Q: What surface of the target does this binder cover?

A: It covers a patch of helices, with neighbouring loops and strands, on a bacterial DNA-binding transcriptional regulator of the ArsR family. Every structure and outcome here is a computational prediction, not an assay result.

Q: The target sequence is: MSLTHVFKALGDDTRRQILKLLRARDLTAGEIAAHFAVSWPTISHHLNVLKQAQLVQDYRRGQNIYYTLNTTVFQEVVAWAMDFAAGAVNVERPATGNGEKGSERSERPWQRTPQVKPTTFPGEV

The starting nanobody is: QLQLVESGGGLVQAGGSMRLSCAASRNIINILMGWHRQAPGKQRELVAKILDETIIYADSVKGRFTISRDNTKNTVYLQMNSLKVEDTAVYYCAALPNDDNRDYWGQGTQVTVSS

Backbone model:
Amino acid sequence: MSLTHVFKALGDDTRRQILKLLRARDLTAGEIAAHFAVSWPTISHHLNVLKQAQLVQDYRRGQNIYYTLNTTVFQEVVAWAMDFAAGAVNVERPATGNGEKGSERSERPWQRTPQVKPTTFPGEV
Amino acid sequence: QLQLVESGGGLVQAGGSMRLSCAASRNIINILMGWHRQAPGKQRELVAKILDETIIYADSVKGRFTISRDNTKNTVYLQMNSLKVEDTAVYYCAALPNDDNRDYWGQGTQVTVSS
């Protein structure tokens, strides 16, 4: 999954409204297009961009093809964004840093910090 | 497979009326049907579309154009009234069936509005 594709896909009002429609139920391409006063090629392009970003998937049910949200991708975007919102969370380092592994099921979880690799997309657009 | 054949285009004086027809090769129930147009040097634009009871018109044609369908004849119509020179374009019938994620287009019919 590419965050670049996801953020490009989310940068358009029509595409965000398509995603909003799909929150209520799965829709065919025709049902989606019926909500917008734009040409067929424009709607087809938007749906392709959303599929390439993996924000939606299509599937066949009976004779019809429906679009559905890919909630896994949304969860990953939310997790990425929450990392910035929680960036002020104070991460305490364990004094010893040892990772003793008893045979116990109980965990004394000393937090792992989020990865230090920034994958931020600065306001490119 | 869906074939669309437009008819009814031609030359008309400004202020006049014209009716376009689009015959589909299969049942059009629950299929989004509509009309687009393309003037010379311009991009193709939506004119009107219909799915079940939902109808949308482009702002430039509201109140002058009426889209309708006859499901028993697998035919969609565009009644164009109060025509303007700006309505001169090739008019395309279009369909978006639910079973293959493809849009289908007719060959287009020329509408020319003279002043």

Numbering runs sequentially along each chain, with no antibody scheme. Does the binder mutation D99E leave binding increased, decreased or unchanged?

A: Predicted to be about unchanged. Asp99, in CDR3, hydrogen-bonds to target Arg60 through its backbone, which glutamate does equally well. The starting design remains the current lead.

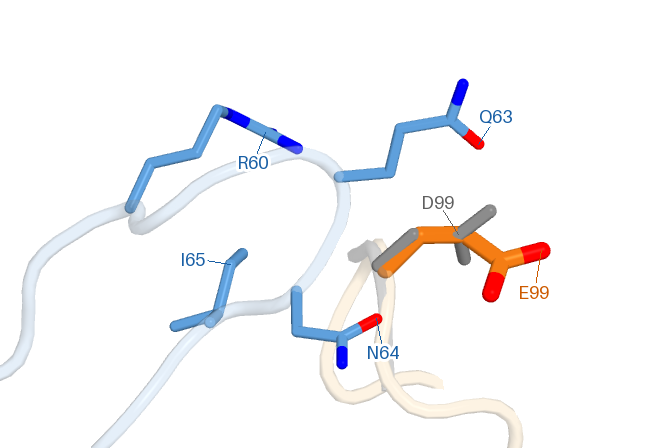
D99E near target Arg60, Gln63, Asn64 and Ile65, with the old side chain gray, the new one orange and target residues blue. Here and below, any dashes link polar atoms that lie close in one sampled model; the text goes by what most predictions agree on, which may be fewer bonds.

Q: Would you keep the D103E variant or drop it?

A: Keep it; predicted binding improves. Asp103 in CDR3 only grazes target Trp40, Pro41 and Ser44. Glu103 rests against the first two and hydrogen-bonds to Ser44, probably because its extra methylene supplies the reach. This becomes the current lead.

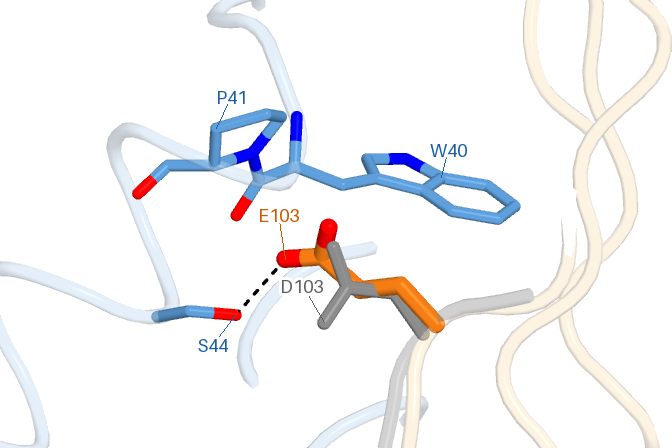
D103E beside target Trp40, Pro41 and Ser44.

Q: Assume L96G+N98E+N101G is introduced. Is binding predicted to drop?

A: Yes, sharply, and the variant cannot be placed reliably. In the current lead, these CDR3 residues cover target Thr28, Ala29, Gly30, Trp40, Asn64 and Ile65. The glycines may cost packing and loosen the loop, but no mutation can be singled out.

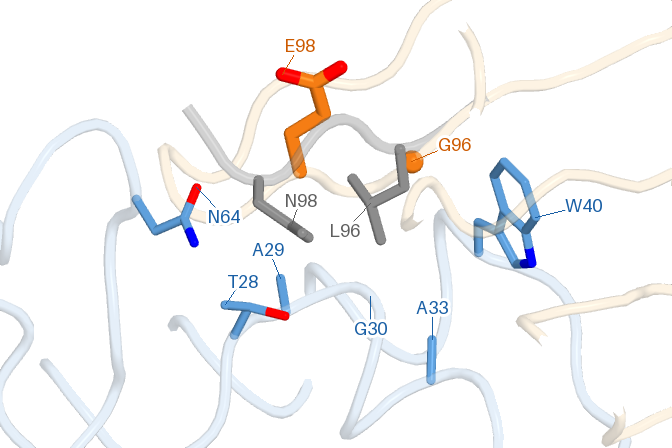
N98E and L96G, overlaid on the earlier pose, near target Thr28, Ala29, Gly30, Trp40 and Asn64.

Q: How would you classify the effect of I56V?

A: Predicted binding decreases. Ile56 in CDR2 lies across target His35, Phe36 and Ala37, whereas the shorter valine reaches only Ala37. Binder Lys49 also gains contact with target Ala34 but loses Trp40 and its bond to the Val38 backbone. The extra methyl group seems to help seat CDR2.

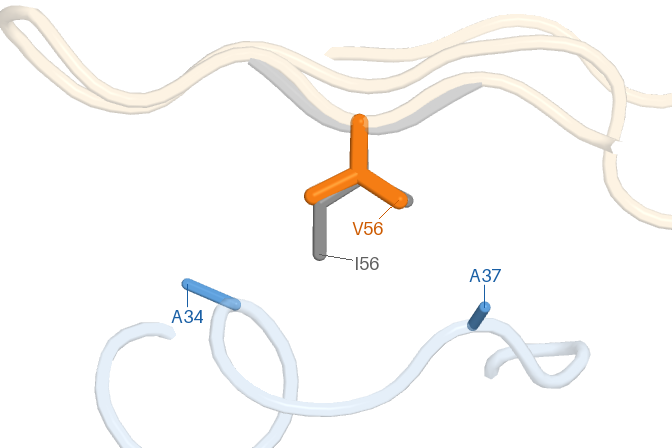
I56V near target Ala34 and Ala37, with the old binder overlaid on the new pose.

Q: Keep or drop N101G?

A: Drop it; predicted binding suffers badly. Binder Asn101 hydrogen-bonds to the backbone of target Ala29 and sits against Ala29 and Ile65. Glycine merely brushes Ile65. Both the missing side chain and a more flexible CDR3 could contribute.

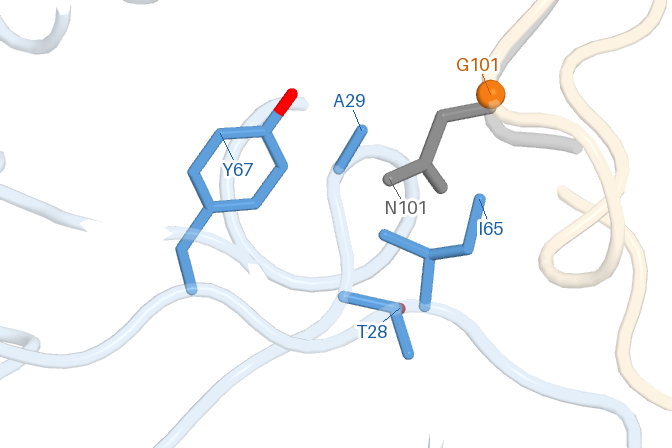
N101G beside target Thr28, Ala29, Ile65 and Tyr67.

Q: With G34Y+K49V+E103I, is binding expected to fall?

A: Yes, steeply, and no dependable pose emerges. Valine cannot reproduce the hydrogen bonds from CDR2's Lys49 to the target backbone at Ala33, Phe36 and Val38. Isoleucine cannot replace Glu103's bond to target Ser44, and tyrosine adds bulk where CDR1's Gly34 skims target Trp40. Any of these could be responsible.

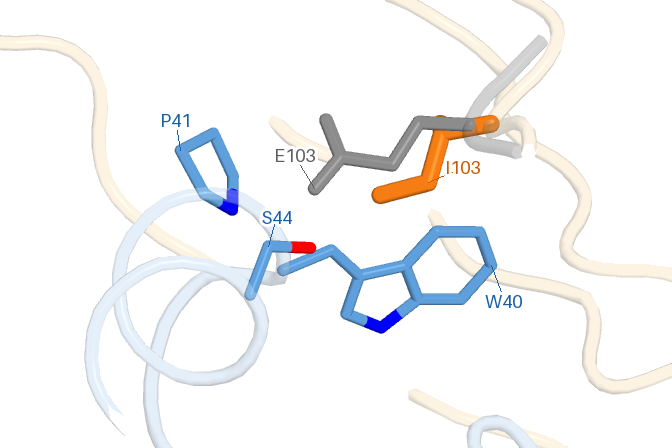
E103I, overlaid on the earlier pose, beside target Trp40, Pro41 and Ser44.

Q: How does D99E classify now that Glu103 is present?

A: Again essentially unchanged in the prediction. The main-chain bond to target Arg60 persists with either acidic side chain, and the current lead keeps Asp99.

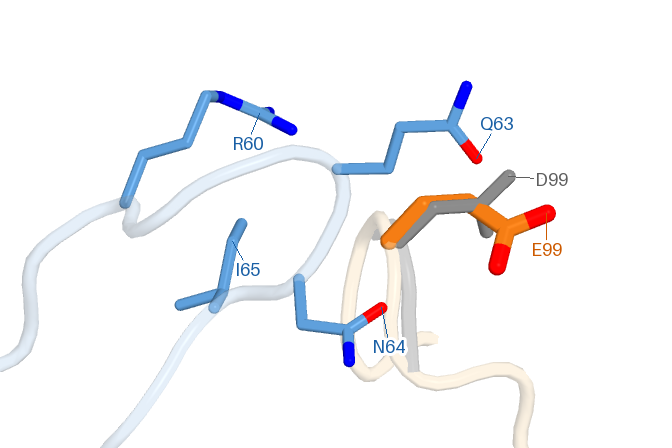
D99E near target Arg60, Gln63, Asn64 and Ile65.

Q: Would you keep N101D?

A: Drop it; computed binding is far weaker. Aspartate still touches target Ile65 and gains a hydrogen bond to Tyr67, but loses the bond to Ala29's backbone and brings a negative charge close to target Asp58. Repulsion is a plausible cause, as is losing the amide's hydrogen-bond donor.

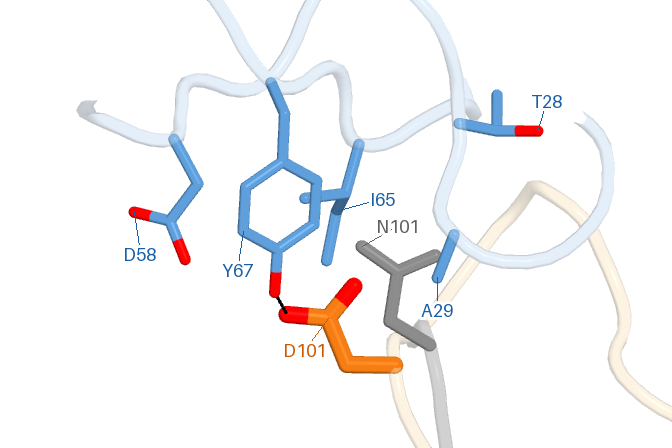
N101D among target Ala29, Asp58, Ile65 and Tyr67.

Q: Assume M33V+A94W+N98Q is introduced. Is binding predicted to drop?

A: No, it's predicted to rise greatly, making this the current lead. Met33 in CDR1 hardly meets target Trp40, and Val33 has no lasting target contact. In CDR3, Trp94 touches target Trp40 less than alanine does, while Gln98 moves a hydrogen bond from target Thr28 to Asn64.

The wider interface shifts too. Binder Thr54 meets target Ala34, and binder Asn101 gains packing and a backbone hydrogen bond with target Trp40. Binder Leu32 leaves Trp40, and framework His36 lets go of target Ser39 and Trp40. The mutations may reshape how the loops sit, though this variant alone cannot apportion credit.

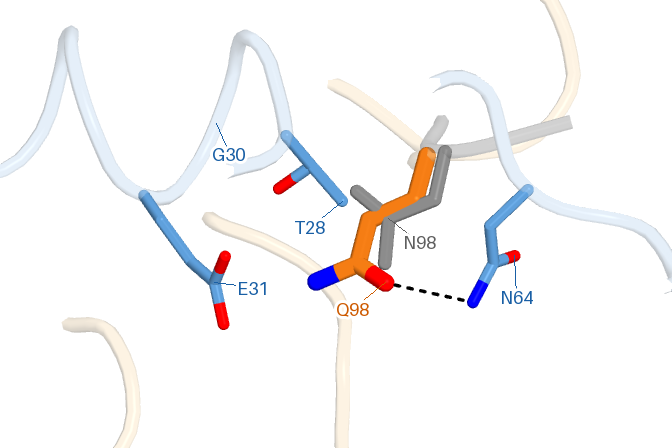
N98Q near target Thr28, Gly30, Glu31 and Asn64.

Q: Is binding increased, decreased or unchanged by L32F?

A: Greatly decreased, by prediction. Either side chain at this CDR1 position lies on target Gly30, Ala33 and Ala34. However, binder Asn101 loses its backbone bond to target Trp40, binder Gln98 switches its bond from Asn64 to Thr28, and binder Ile56 picks up Ala34. The ring may be too bulky against this helix, displacing the other loops.

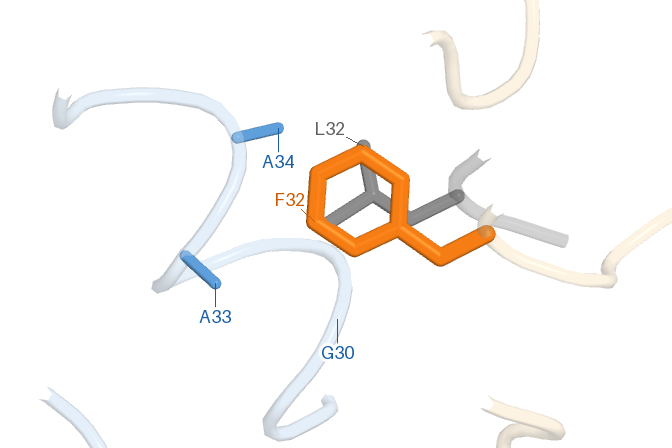
L32F against target Gly30, Ala33 and Ala34.

Q: Is E103Y one to keep or drop?

A: Drop it; modelled binding suffers heavily. Glu103 now contacts just target Trp40. Tyrosine adds target Pro41, and binder Ile56 gains target Phe36, so the contacts don't explain the loss. The negative charge may matter.

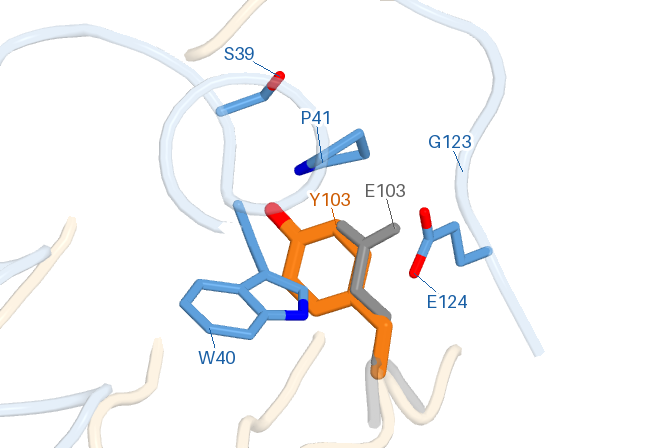
E103Y near target Ser39, Trp40 and Pro41, with the old binder overlaid on the new pose.

Q: Suppose Q98N is introduced. Is binding expected to drop?

A: No, it's expected to rise, and this becomes the current lead. Asn98 hydrogen-bonds to target Thr28 instead of Asn64, while still touching both and pairing backbones with Ile65. The shorter amide apparently fits better. Because this reverses N98Q, the earlier gain traces to M33V, A94W or both.

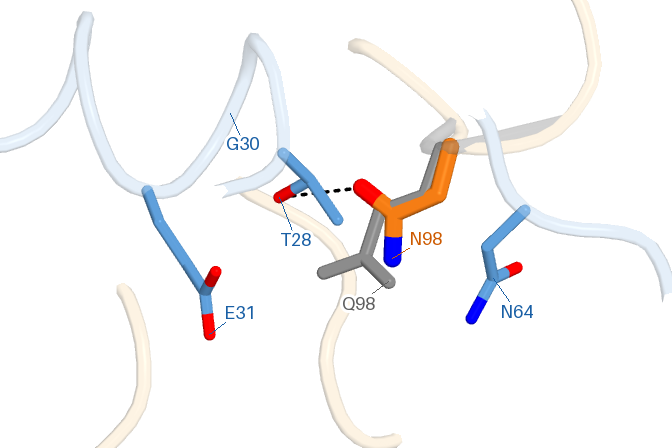
Q98N near target Thr28, Gly30, Glu31 and Asn64.

Q: How would you classify D52Y+D99E+E103D?

A: Predicted binding is about unchanged, so the current lead stands. In CDR2, Tyr52 grazes target Glu31, where aspartate has no stable contact. Glu99 keeps the bond to target Arg60 and adds contact with Gln63, Asp103 stays on target Trp40, and binder Asn101 gains a bond to target Tyr67. These changes may be minor or may cancel out.

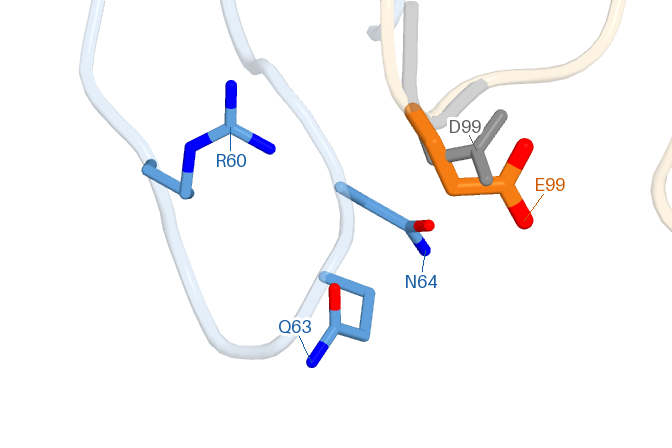
D99E beside target Arg60, Gln63 and Asn64.

Q: Would you keep or drop T54V+L96F+N98H?

A: Drop it; predicted binding is much poorer. Val54 in CDR2 stays on target Ala34, Phe96 spreads from target Trp40 onto Ala29 and Gly30, and His98 keeps asparagine's contacts while adding Gly30. Binder Asp99 also reaches target Gln63, but binder Asn101 loses its backbone bond to Trp40. The larger residues might push CDR3 out of place, although none is tested alone.

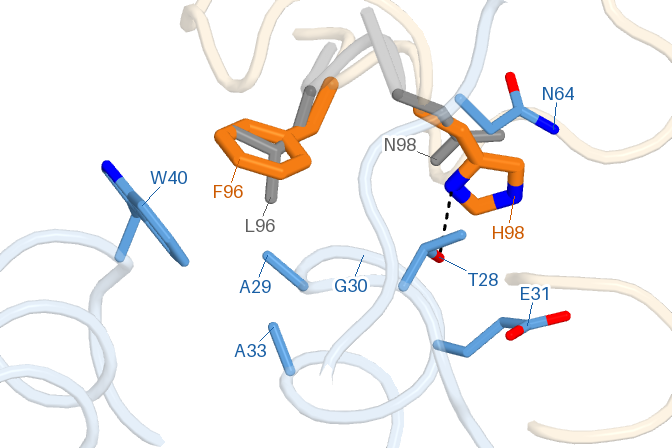
N98H and L96F near target Thr28, Ala29, Gly30, Trp40 and Asn64.

Q: Assume K49M+D99Y+N101V is introduced. Does predicted binding drop?

A: Yes, by a wide margin, with no trustworthy arrangement of the complex. Methionine lacks the amine that lets Lys49 bond to the backbone of target Ala33 and Phe36. The other mutations alter CDR3 where its backbone bonds to target Arg60 and Trp40. Their separate effects are unknown.

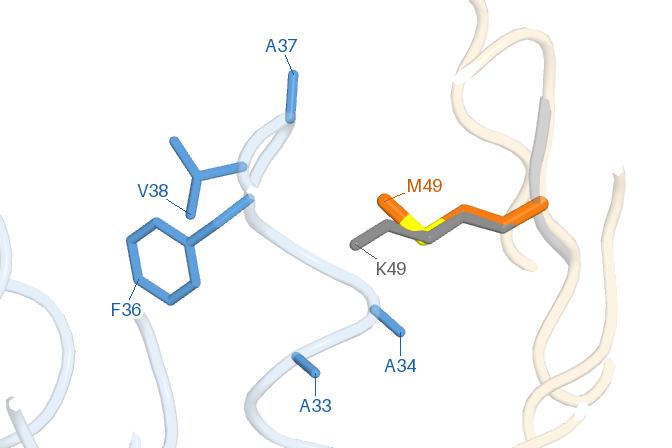
K49M, overlaid on the earlier pose, near target Ala33, Phe36 and Val38.

Q: Does I56Y+N98Y+N101Y increase binding, decrease it or leave it unchanged?

A: It decreases predicted binding greatly, and the pose is too uncertain to read. Tyrosines replace smaller residues facing target His35 and Ala37, Thr28 and Asn64, and Trp40, respectively. Crowding is a reasonable guess.

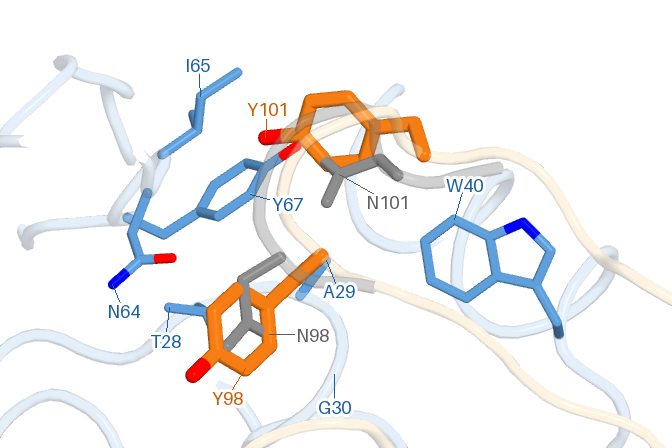
N98Y and N101Y near target Thr28, Trp40, Asn64 and Ile65.

Q: Keep or drop N98E?

A: Drop it; computed binding suffers. Glutamate preserves the packing against target Thr28 and Asn64 and the backbone pairing with Ile65, and binder Asp99 gains target Gln63. But the hydrogen bond to Thr28 disappears, as it does with glutamine, suggesting that asparagine's length suits this spot.

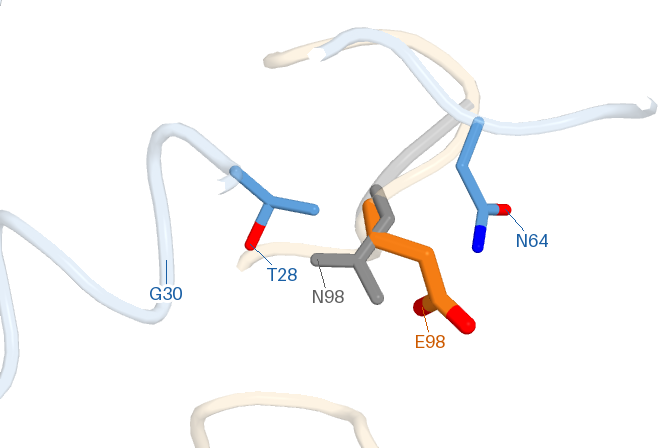
N98E beside target Thr28, Gly30 and Asn64.

Q: If N101G is introduced into the current lead, is binding predicted to drop?

A: Yes, severely. Glycine retains Asn101's backbone bond to target Trp40, so the contacts offer no explanation. Its poor showing in both backgrounds suggests that asparagine helps hold CDR3 in shape.

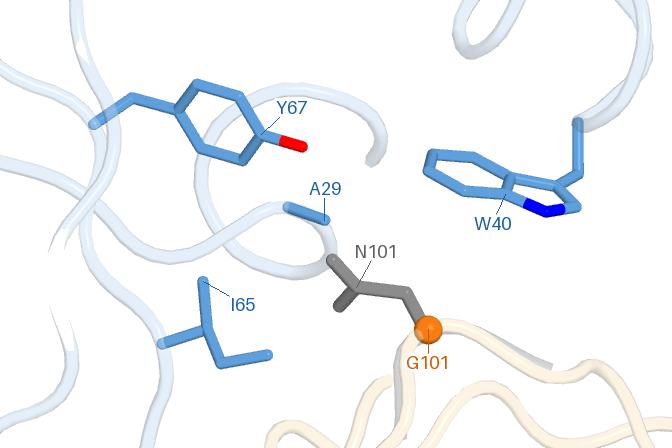
N101G near target Ala29, Trp40, Ile65 and Tyr67.

Q: Which design comes out best overall?

A: The one carrying M33V+A94W+D103E. It is predicted to bind far better than the start, with a confidently modelled interface. Its sequence is: QLQLVESGGGLVQAGGSMRLSCAASRNIINILVGWHRQAPGKQRELVAKILDETIIYADSVKGRFTISRDNTKNTVYLQMNSLKVEDTAVYYCWALPNDDNREYWGQGTQVTVSS

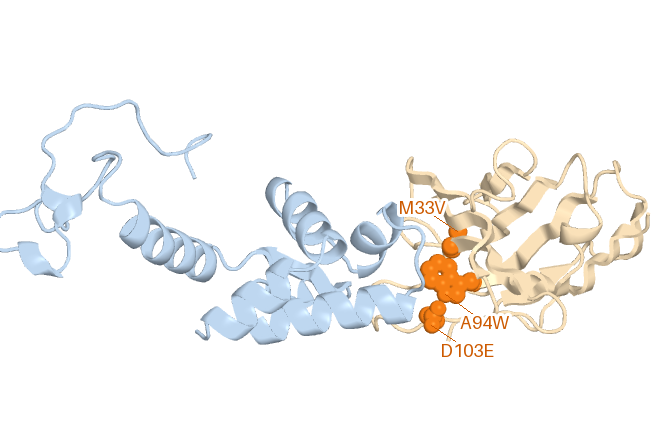
The final complex, with the target pale blue, the binder pale orange and the side chains of M33V+A94W+D103E as orange spheres.

Q: What does this target want from a binder?

A: The predictions favor aliphatic packing over the target's stretch from Gly30 to Ala37, supplied by binder Leu32, Leu46, Leu51 and Ile56, with Thr54 alongside and Lys49 bonding to the target backbone. In CDR3, they favor a short amide at 98 for target Thr28, backbone bonds to target Ile65 and Arg60, and Leu96, Asn101 and Glu103 around target Trp40. Binder Val33 and Trp94 are favored as a pair despite little direct contact, and position 99 accepts either acid.

They argue against phenylalanine at binder position 32, tyrosine at 103, valine at 56, glutamate at 98, and glycine or aspartate at 101. Replacing Lys49 also looks risky, though that evidence comes only from combined mutations. Extra contacts from larger side chains are no guarantee of better predicted binding on this surface.